Scientist: The target is a calponin-homology (CH) domain-containing protein from Bilateria.

Target sequence: MTLGMIWTIILRFAIQDISVEETSAKEGLLLWCQRKTAPYRNVNVQNFHTSWKDGLALCALIHRHRPDLIDYAKLRKDDPIGNLNTAFEVAEKYLDIPKMLDAEDIVNTPKPDEKAIMTYVSCFYHAFAGAELTSTR

Starting minibinder: ESRMKRRLKFLERLIEFNKELIEAFSPEYAEIIDISYKRLKELVEKGEDSEEAYRLYDFILMLIFIIIIIYFRRNQ

Predicted complex (target, then binder):
């Protein structure tokens, strides 16, 4: 069996199952982000692209779970690169989530890469949901 | 640096960070991700910014995202 034939079979079955699961998972993660950031007046998460460009949604998400890591009151909406880099640096240093995205790329792209942002945010779900499972209290 | 090279670096870091979770979830999906990443890397290194490269990038992201979310649903 050629590599091309095996590949076609894998992609067909995986895409069918995964597309259904991705839609459900995306909706669930979006709701989780909305619930976690609801207390933050300057944050309105509606999607995994433009809602994240000013960096406040990501900083709020981190602050909600680890208020010791970010001085949220000092953040300014007019410094999106600074806000994004604060979130990336804090996540790498204290949450073991490596820097994966480029703040300038996000800010300068009108509709940033939705799947990249969504999957990066899911690493925070991984980090914070894992801690919740361990503590259970 | 080209967009696809930045995407390849993003995937590399994403796979590394989630490596243990991916293996624990499914060795079969871990193999599919590995094969797909190696194929994408070949295309990017040859300078081939093809539809196949874009589809592989999108597919790997979709798989990793789903694995993360399903894994934590199962462990609740």
């Amino acid at each position: 069996m050629t590599l091309g034939m095996i590949w076609t079979i894998i992609l067909r079955f995986a895409i069918q199952d995964i597309s259904v699961e991705e839609t459900s998972a995306k909706e669930g993660l979006l709701l989780w982000c909305q619930r976690k950031t609801a207390p933050y007046r300057n944050v309105n998460v509606q999607n995994f692209h433009t809602s994240w460009k000013d960096g406040l949604a990501l900083c709020a998400l981190i602050h909600r779970h680890r208020p010791d890591l970010i001085d949220y009151a000092k953040l300014r909406k007019d410094d999106p690169i600074g806000n994004l880099n604060t979130a990336f640096e804090v996540a790498e240093k204290y949450l073991d989530i490596p820097k994966m995205l480029d703040a300038e790329d996000i800010v300068n792209t009108p509709k940033p890469d939705e799947k990249a942002i969504m999957t990066y945010v899911s690493c925070f779900y991984h980090a914070f949901a894992g801690a919740e499972l361990t503590s259970t209290r | 640096e080209s967009r696809m090279k930045r995407r390849l670096k993003f995937l590399e870091r994403l796979i590394e960070f989630n490596k243990e979770l991916i293996e624990a979830f499914s060795p079969e999906y871990a193999e599919i991700i590995d094969i797909s990443y190696k194929r994408l890397k070949e295309l990017v290194e040859k300078g081939e910014d093809s539809e196949e490269a874009y589809r592989l990038y999108d597919f790997i992201l979709m798989l990793i995202f789903i694995i993360i979310i399903i894994y934590f649903r199962r462990n609740q």

The structures and binding effects here, however plausible, are computed rather than measured.

The first step is L61K. In helix 3 of the binder, Leu61 rests against the target's Lys115 and Thr119. Would you expect the edit to destabilise the complex?

Colleague: Yes, the complex is likely destabilised. Lys61 forms a salt bridge with the target's Asp113, but the binder sits in a different pose. A charge probably fits poorly where leucine covered the nonpolar parts of those side chains. The starting design remains the baseline.

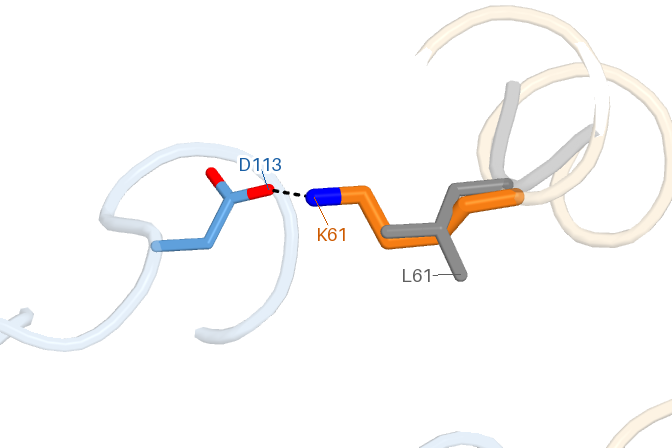
L61K near the target's Asp113, with the old binder laid onto the new pose; the old side chain is gray, the new one orange and target residues blue. Dashes in these pictures mark polar contacts in a single prediction; the discussion ignores those that don't recur across predictions.

Scientist: The binder's Leu14, in helix 1, contacts the target's Met100 and Thr119. If I introduce L14N, does predicted binding go down?

Colleague: Yes, it drops sharply in the prediction. Asn14 keeps Met100 but loses Thr119, and despite new packing elsewhere, the salt bridges from the binder's Arg6 and Arg7 disappear. A polar amide on this greasy patch probably unsettles helix 1. Leu14 stays.

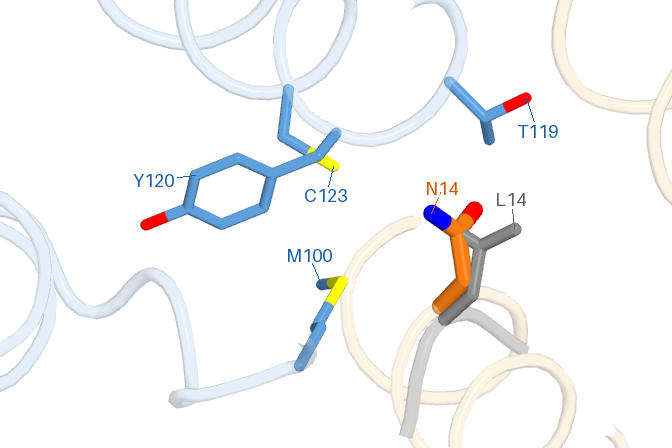
L14N with the target's Met100, Thr119, Tyr120 and Cys123.

Scientist: Ile35, in the binder's helix 2, has no steady target contact. Does I35L leave predicted binding unchanged?

Colleague: Yes, it is expected to be about the same. Leu35 makes no lasting contact either, so the target probably has little way to distinguish these similar side chains. The baseline keeps Ile35.

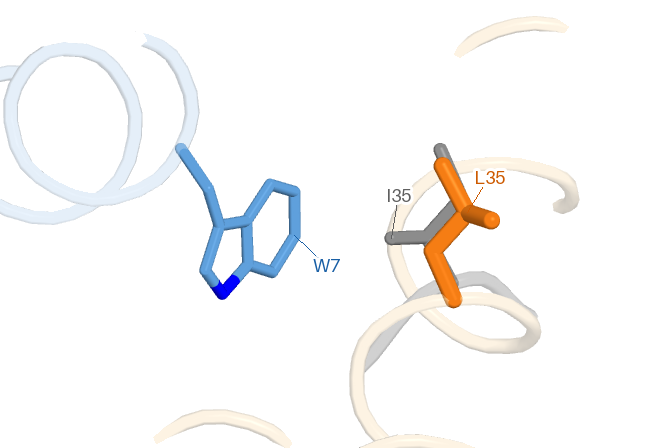
I35L with the target's Trp7.

Scientist: The binder's Arg6, in helix 1, forms a salt bridge with the target's Asp105. What does R6Y do to predicted affinity?

Colleague: It lowers the computed affinity. Tyr6 finds no steady partner. A neutral ring cannot replace the charge pairing, which likely accounts for the loss, so we keep arginine.

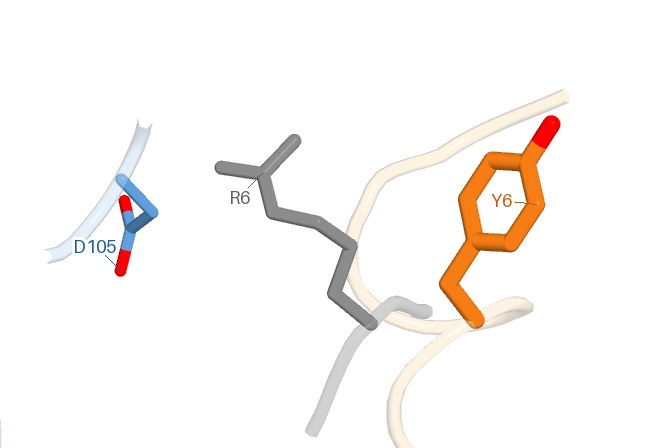
R6Y with the target's Asp105.

Scientist: The binder's Phe17, in helix 1, lies against the target's Asp96, Ile97, Pro98, Met100 and Cys123. Evaluate F17W: better binder, worse binder, or equivalent?

Colleague: A much worse binder, by prediction. Trp17 hydrogen-bonds to the backbone of Asp96 and reaches the target's His126 and Ala127, but leaves Met100. The binder's Arg13 loses Met100 too. The larger ring may be too bulky to sit well beside this loop, whatever contacts it adds. The baseline stands.

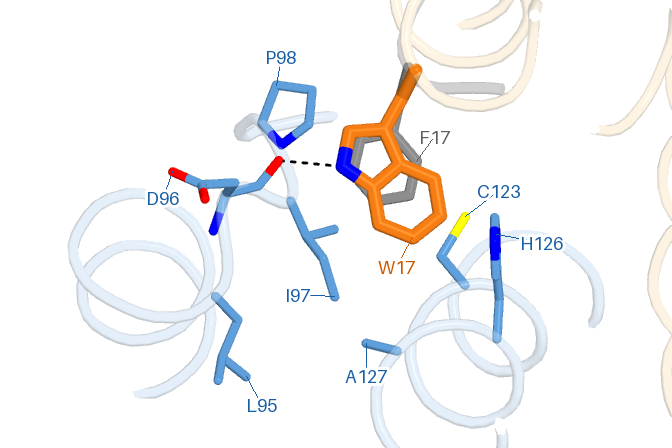
F17W with target residues including Asp96, Ile97, Pro98, Cys123, His126 and Ala127.

Scientist: Next come R13I, L14F and F72W together. The binder's Arg13, in helix 1, hydrogen-bonds to the target's Lys99 backbone and touches Met100. Leu14 meets Met100 and Thr119, while Phe72, in helix 3, covers Tyr125, His126 and Ala129. Would you expect these edits to destabilise the complex?

Colleague: Yes, it is likely destabilised a great deal. Ile13 gives up the hydrogen bond and lies on Pro98 and Met100, Phe14 adds Cys123, and Trp72 trades His126 for Gly130. Helix 3 also loses contacts with the target's Glu22 and Ser122, and the binder's Gln76 loses its hydrogen bond to Tyr125. Crowding is plausible, but this step cannot single out an edit. None is kept.

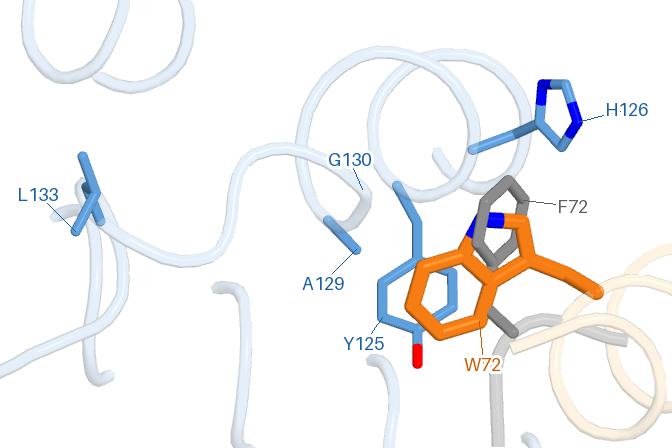
F72W with the target's Tyr125, His126, Ala129, Gly130 and Leu133.

Scientist: The binder's Met62, in helix 3, touches the target's Ile18 and Glu22. So if I introduce M62Y, does predicted binding fall?

Colleague: Yes, it is predicted to fall. Tyr62 keeps both partners, adds Lys115 and Met118, and hydrogen-bonds to Glu22. Yet the binder's Arg6 and Arg7 lose their salt bridges. The bulky ring may nudge the binder so that local gains cost more elsewhere. The edit is dropped.

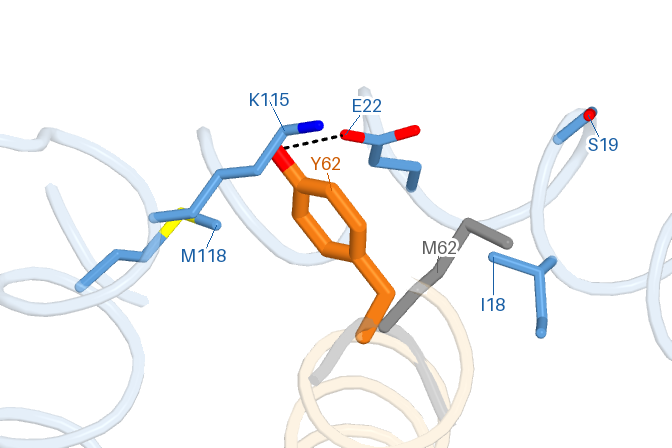
M62Y with the target's Ile18, Ser19, Glu22, Lys115 and Met118.

Scientist: Back to the binder's Arg13, which meets the target's Met100 and the backbone of Lys99. Does R13K leave predicted binding unchanged?

Colleague: Yes, it holds about steady in the prediction. Lys13 preserves both interactions, probably because it is also long and tipped with a hydrogen-bond donor. The binder's Phe65 loses the target's Glu22, and Gln76 its bond to Tyr125, at little apparent cost. The baseline stays.

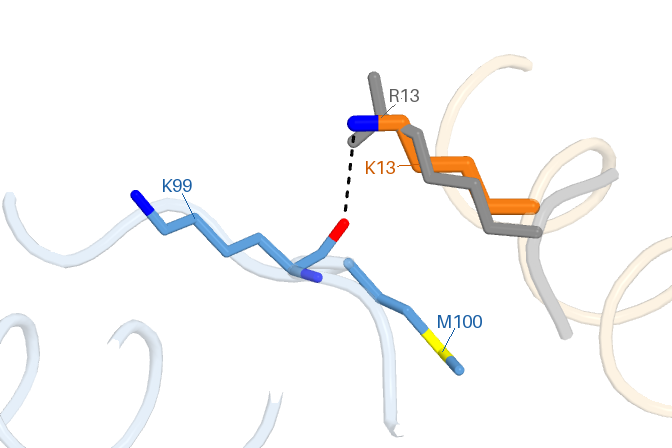
R13K with the target's Lys99 and Met100.

Scientist: The binder's Phe65, in helix 3, spans the target's Glu22, Ala25, Lys26 and Leu29 on one side, and Met118, Thr119 and Ser122 on the other. What does F65N do to predicted affinity?

Colleague: It greatly lowers the computed affinity. Asn65 retains Met118 and Thr119 and hydrogen-bonds to Ser122, but no longer reaches the opposite helix. That bond seems poor compensation for a ring filling the groove, so Phe65 stays.

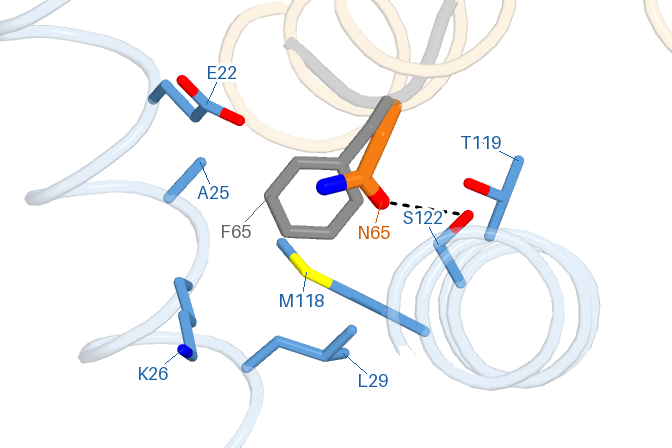
F65N with the target's Glu22, Ala25, Lys26, Leu29, Met118, Thr119 and Ser122.

Scientist: Take the same Phe65, lying between those target helices, and evaluate F65I: better, worse, or equivalent?

Colleague: A worse binder is predicted, though the loss is smaller than with asparagine. Ile65 touches only the target's Met118 and Thr119. Together, these edits suggest that nonpolar character helps, but that spanning the groove also takes the ring's reach. We keep phenylalanine.

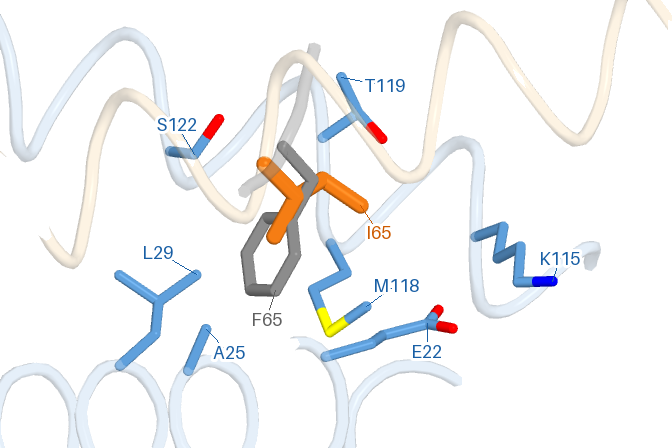
F65I with target residues including Glu22, Ala25, Leu29, Met118, Thr119 and Ser122.

Scientist: Returning to the binder's Leu61, against the target's Lys115 and Thr119, would you expect L61F to destabilise the complex?

Colleague: Yes, it is likely destabilised severely. The prediction settles on no reliable arrangement, so I can't describe contacts for Phe61. Taken with the lysine result, this hints at a snug site suited to a compact, uncharged side chain. Leu61 stays.

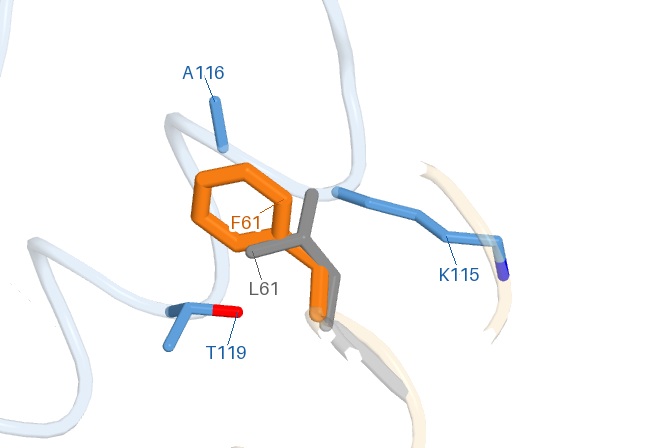
L61F with the target's Lys115, Ala116 and Thr119.

Scientist: The binder's Arg13 still touches the target's Met100 and bonds to the Lys99 backbone. If I introduce R13I alone, does predicted binding go down?

Colleague: No, it is predicted to go up, and this becomes the baseline. Ile13 lies against Pro98 and Met100. That nonpolar fit apparently outweighs the lost backbone bond, even though the binder's Phe17 leaves Met100 and Gln76 loses its bond to Tyr125. The earlier combined loss therefore probably came from L14F, F72W or the way the edits interact.

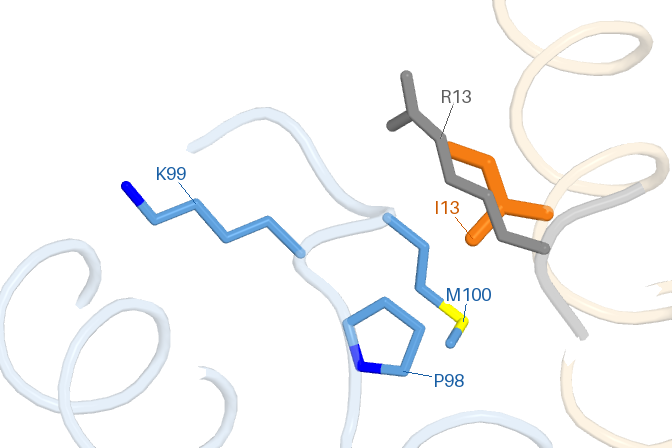
R13I with the target's Pro98, Lys99 and Met100.

Scientist: Now R7F, R55L and L56V. The binder's Arg7, in helix 1, forms a salt bridge with the target's Asp113. Arg55 and Leu56, in helix 3, have no steady target contact in this baseline. Do these edits leave predicted binding unchanged?

Colleague: Yes, it is expected to stay about level. Phe7 only grazes Asp113, and neither Leu55 nor Val56 engages the target. The binder's Phe59 gains packing against the target's Leu11, Ile15 and Ile18. That might offset the lost salt bridge, or the bridge may matter little. These edits are not carried forward.

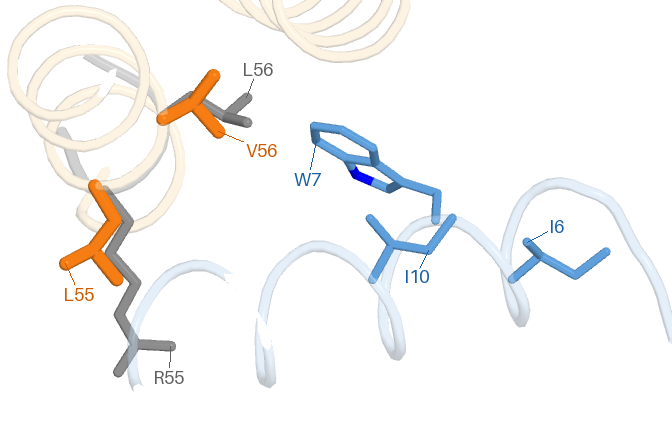
R55L and L56V with the target's Ile6, Trp7 and Ile10.

Scientist: Consider R3H, F17H and M62A. The binder's Arg3, in helix 1, just brushes the target's Thr109. Phe17 contacts Asp96, Ile97, Pro98 and Cys123, and Met62 contacts Ile18 and Glu22. What do these edits do to predicted affinity?

Colleague: They raise the computed affinity, and all join the baseline. His3 has no steady contact, His17 rests on Pro98 and hydrogen-bonds to the Asp96 backbone, and Ala62 only skims its old partners. Histidine may supply the bond that tryptophan made without the bulk, and alanine may let helix 3 settle more easily. Since the edits come together, none can take the credit alone.

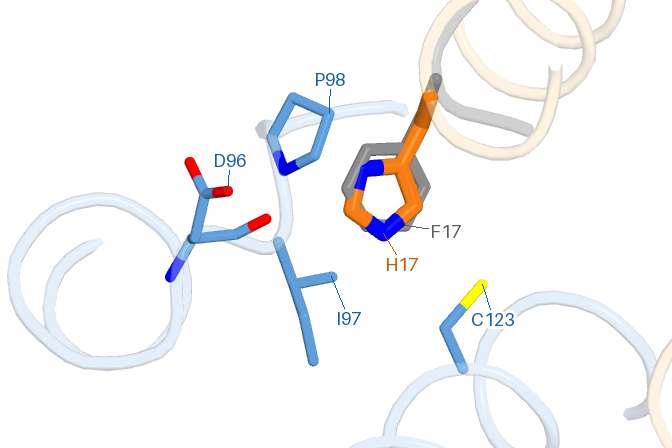
F17H with the target's Asp96, Ile97, Pro98 and Cys123.

Scientist: The binder's Phe72 now lies against the target's Tyr125, Ala129, Gly130 and Leu133. Evaluate F72T: better binder, worse binder, or equivalent?

Colleague: A better binder, by prediction, and the new baseline. Thr72 touches Tyr125 and His126 and hydrogen-bonds to the latter. The binder's Tyr71 also reaches His126, while Gln76 regains its bond to Tyr125 and meets Ala129. A small polar side chain probably lets this end of the helix nestle against the target.

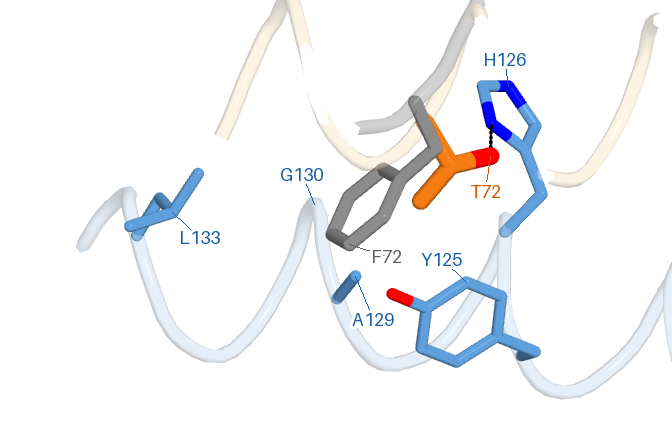
F72T with the target's Tyr125, His126, Ala129, Gly130 and Leu133.

Scientist: Now L56N, F59M and Q76E. In this baseline, the binder's Leu56 touches the target's Trp7, and Phe59, also in helix 3, contacts Leu11 and Ile18. Gln76, in the tail, hydrogen-bonds to Tyr125 and rests on Ala129 and Leu133. Would you expect these edits to destabilise the complex?

Colleague: Yes, it is likely destabilised substantially. The pose shifts, Asn56 and Glu76 have no steady contacts, and Met59 only brushes the target's Leu3. The binder's His17 also loses the target's Ile97. Giving up nonpolar packing and the tail's attachment together probably explains it, though their shares can't be separated. The baseline stands.

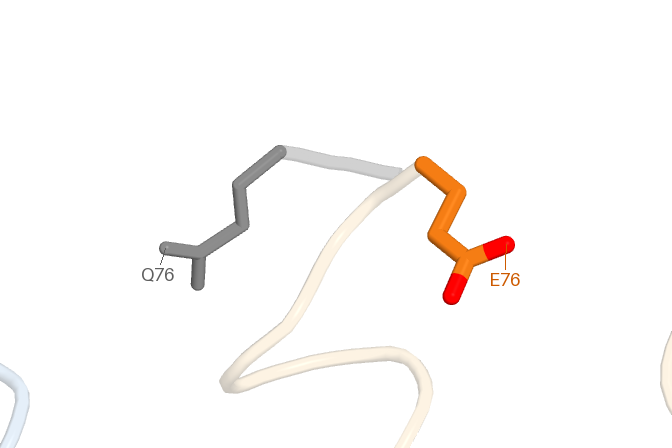
Q76E, with the old binder laid onto the new pose and no target residue near enough to be drawn.

Scientist: Which design comes out best overall?

Colleague: The one carrying R3H, R13I, F17H, M62A and F72T. It is predicted to bind far better than the start, with a confidently modelled interface.

Final sequence: ESHMKRRLKFLEILIEHNKELIEAFSPEYAEIIDISYKRLKELVEKGEDSEEAYRLYDFILALIFIIIIIYTRRNQ

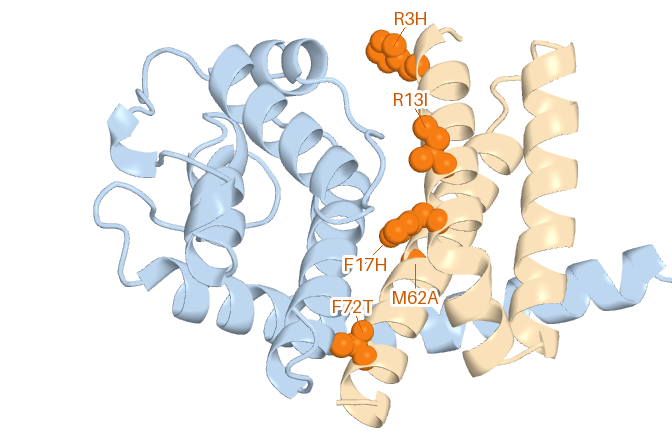
The whole final complex, with the target pale blue, the binder pale orange and side chains that differ from the start as orange spheres.

Scientist: So what does this target want from a binder?

Colleague: The predictions favor a nonpolar core of well-matched sizes. On the binder's helix 3, that means Phe65 spanning the groove between the target's Leu29 and Met118, and Leu61 against Lys115 and Thr119. On helix 1, it means Ile13 and Leu14 around the target's Met100.

At the edges, they favor the binder's Arg6 pairing with the target's Asp105, and a small hydrogen-bonding Thr72 beside His126. His17 and Ala62 are supported only as part of a group, as is retaining Leu56, Phe59 and Gln76.

They argue against asparagine at binder positions 14 and 65, a smaller side chain at 65, lysine or phenylalanine at 61, tryptophan at 17 and tyrosine at 62. An added hydrogen bond or salt bridge seems to help only when the surrounding fit survives.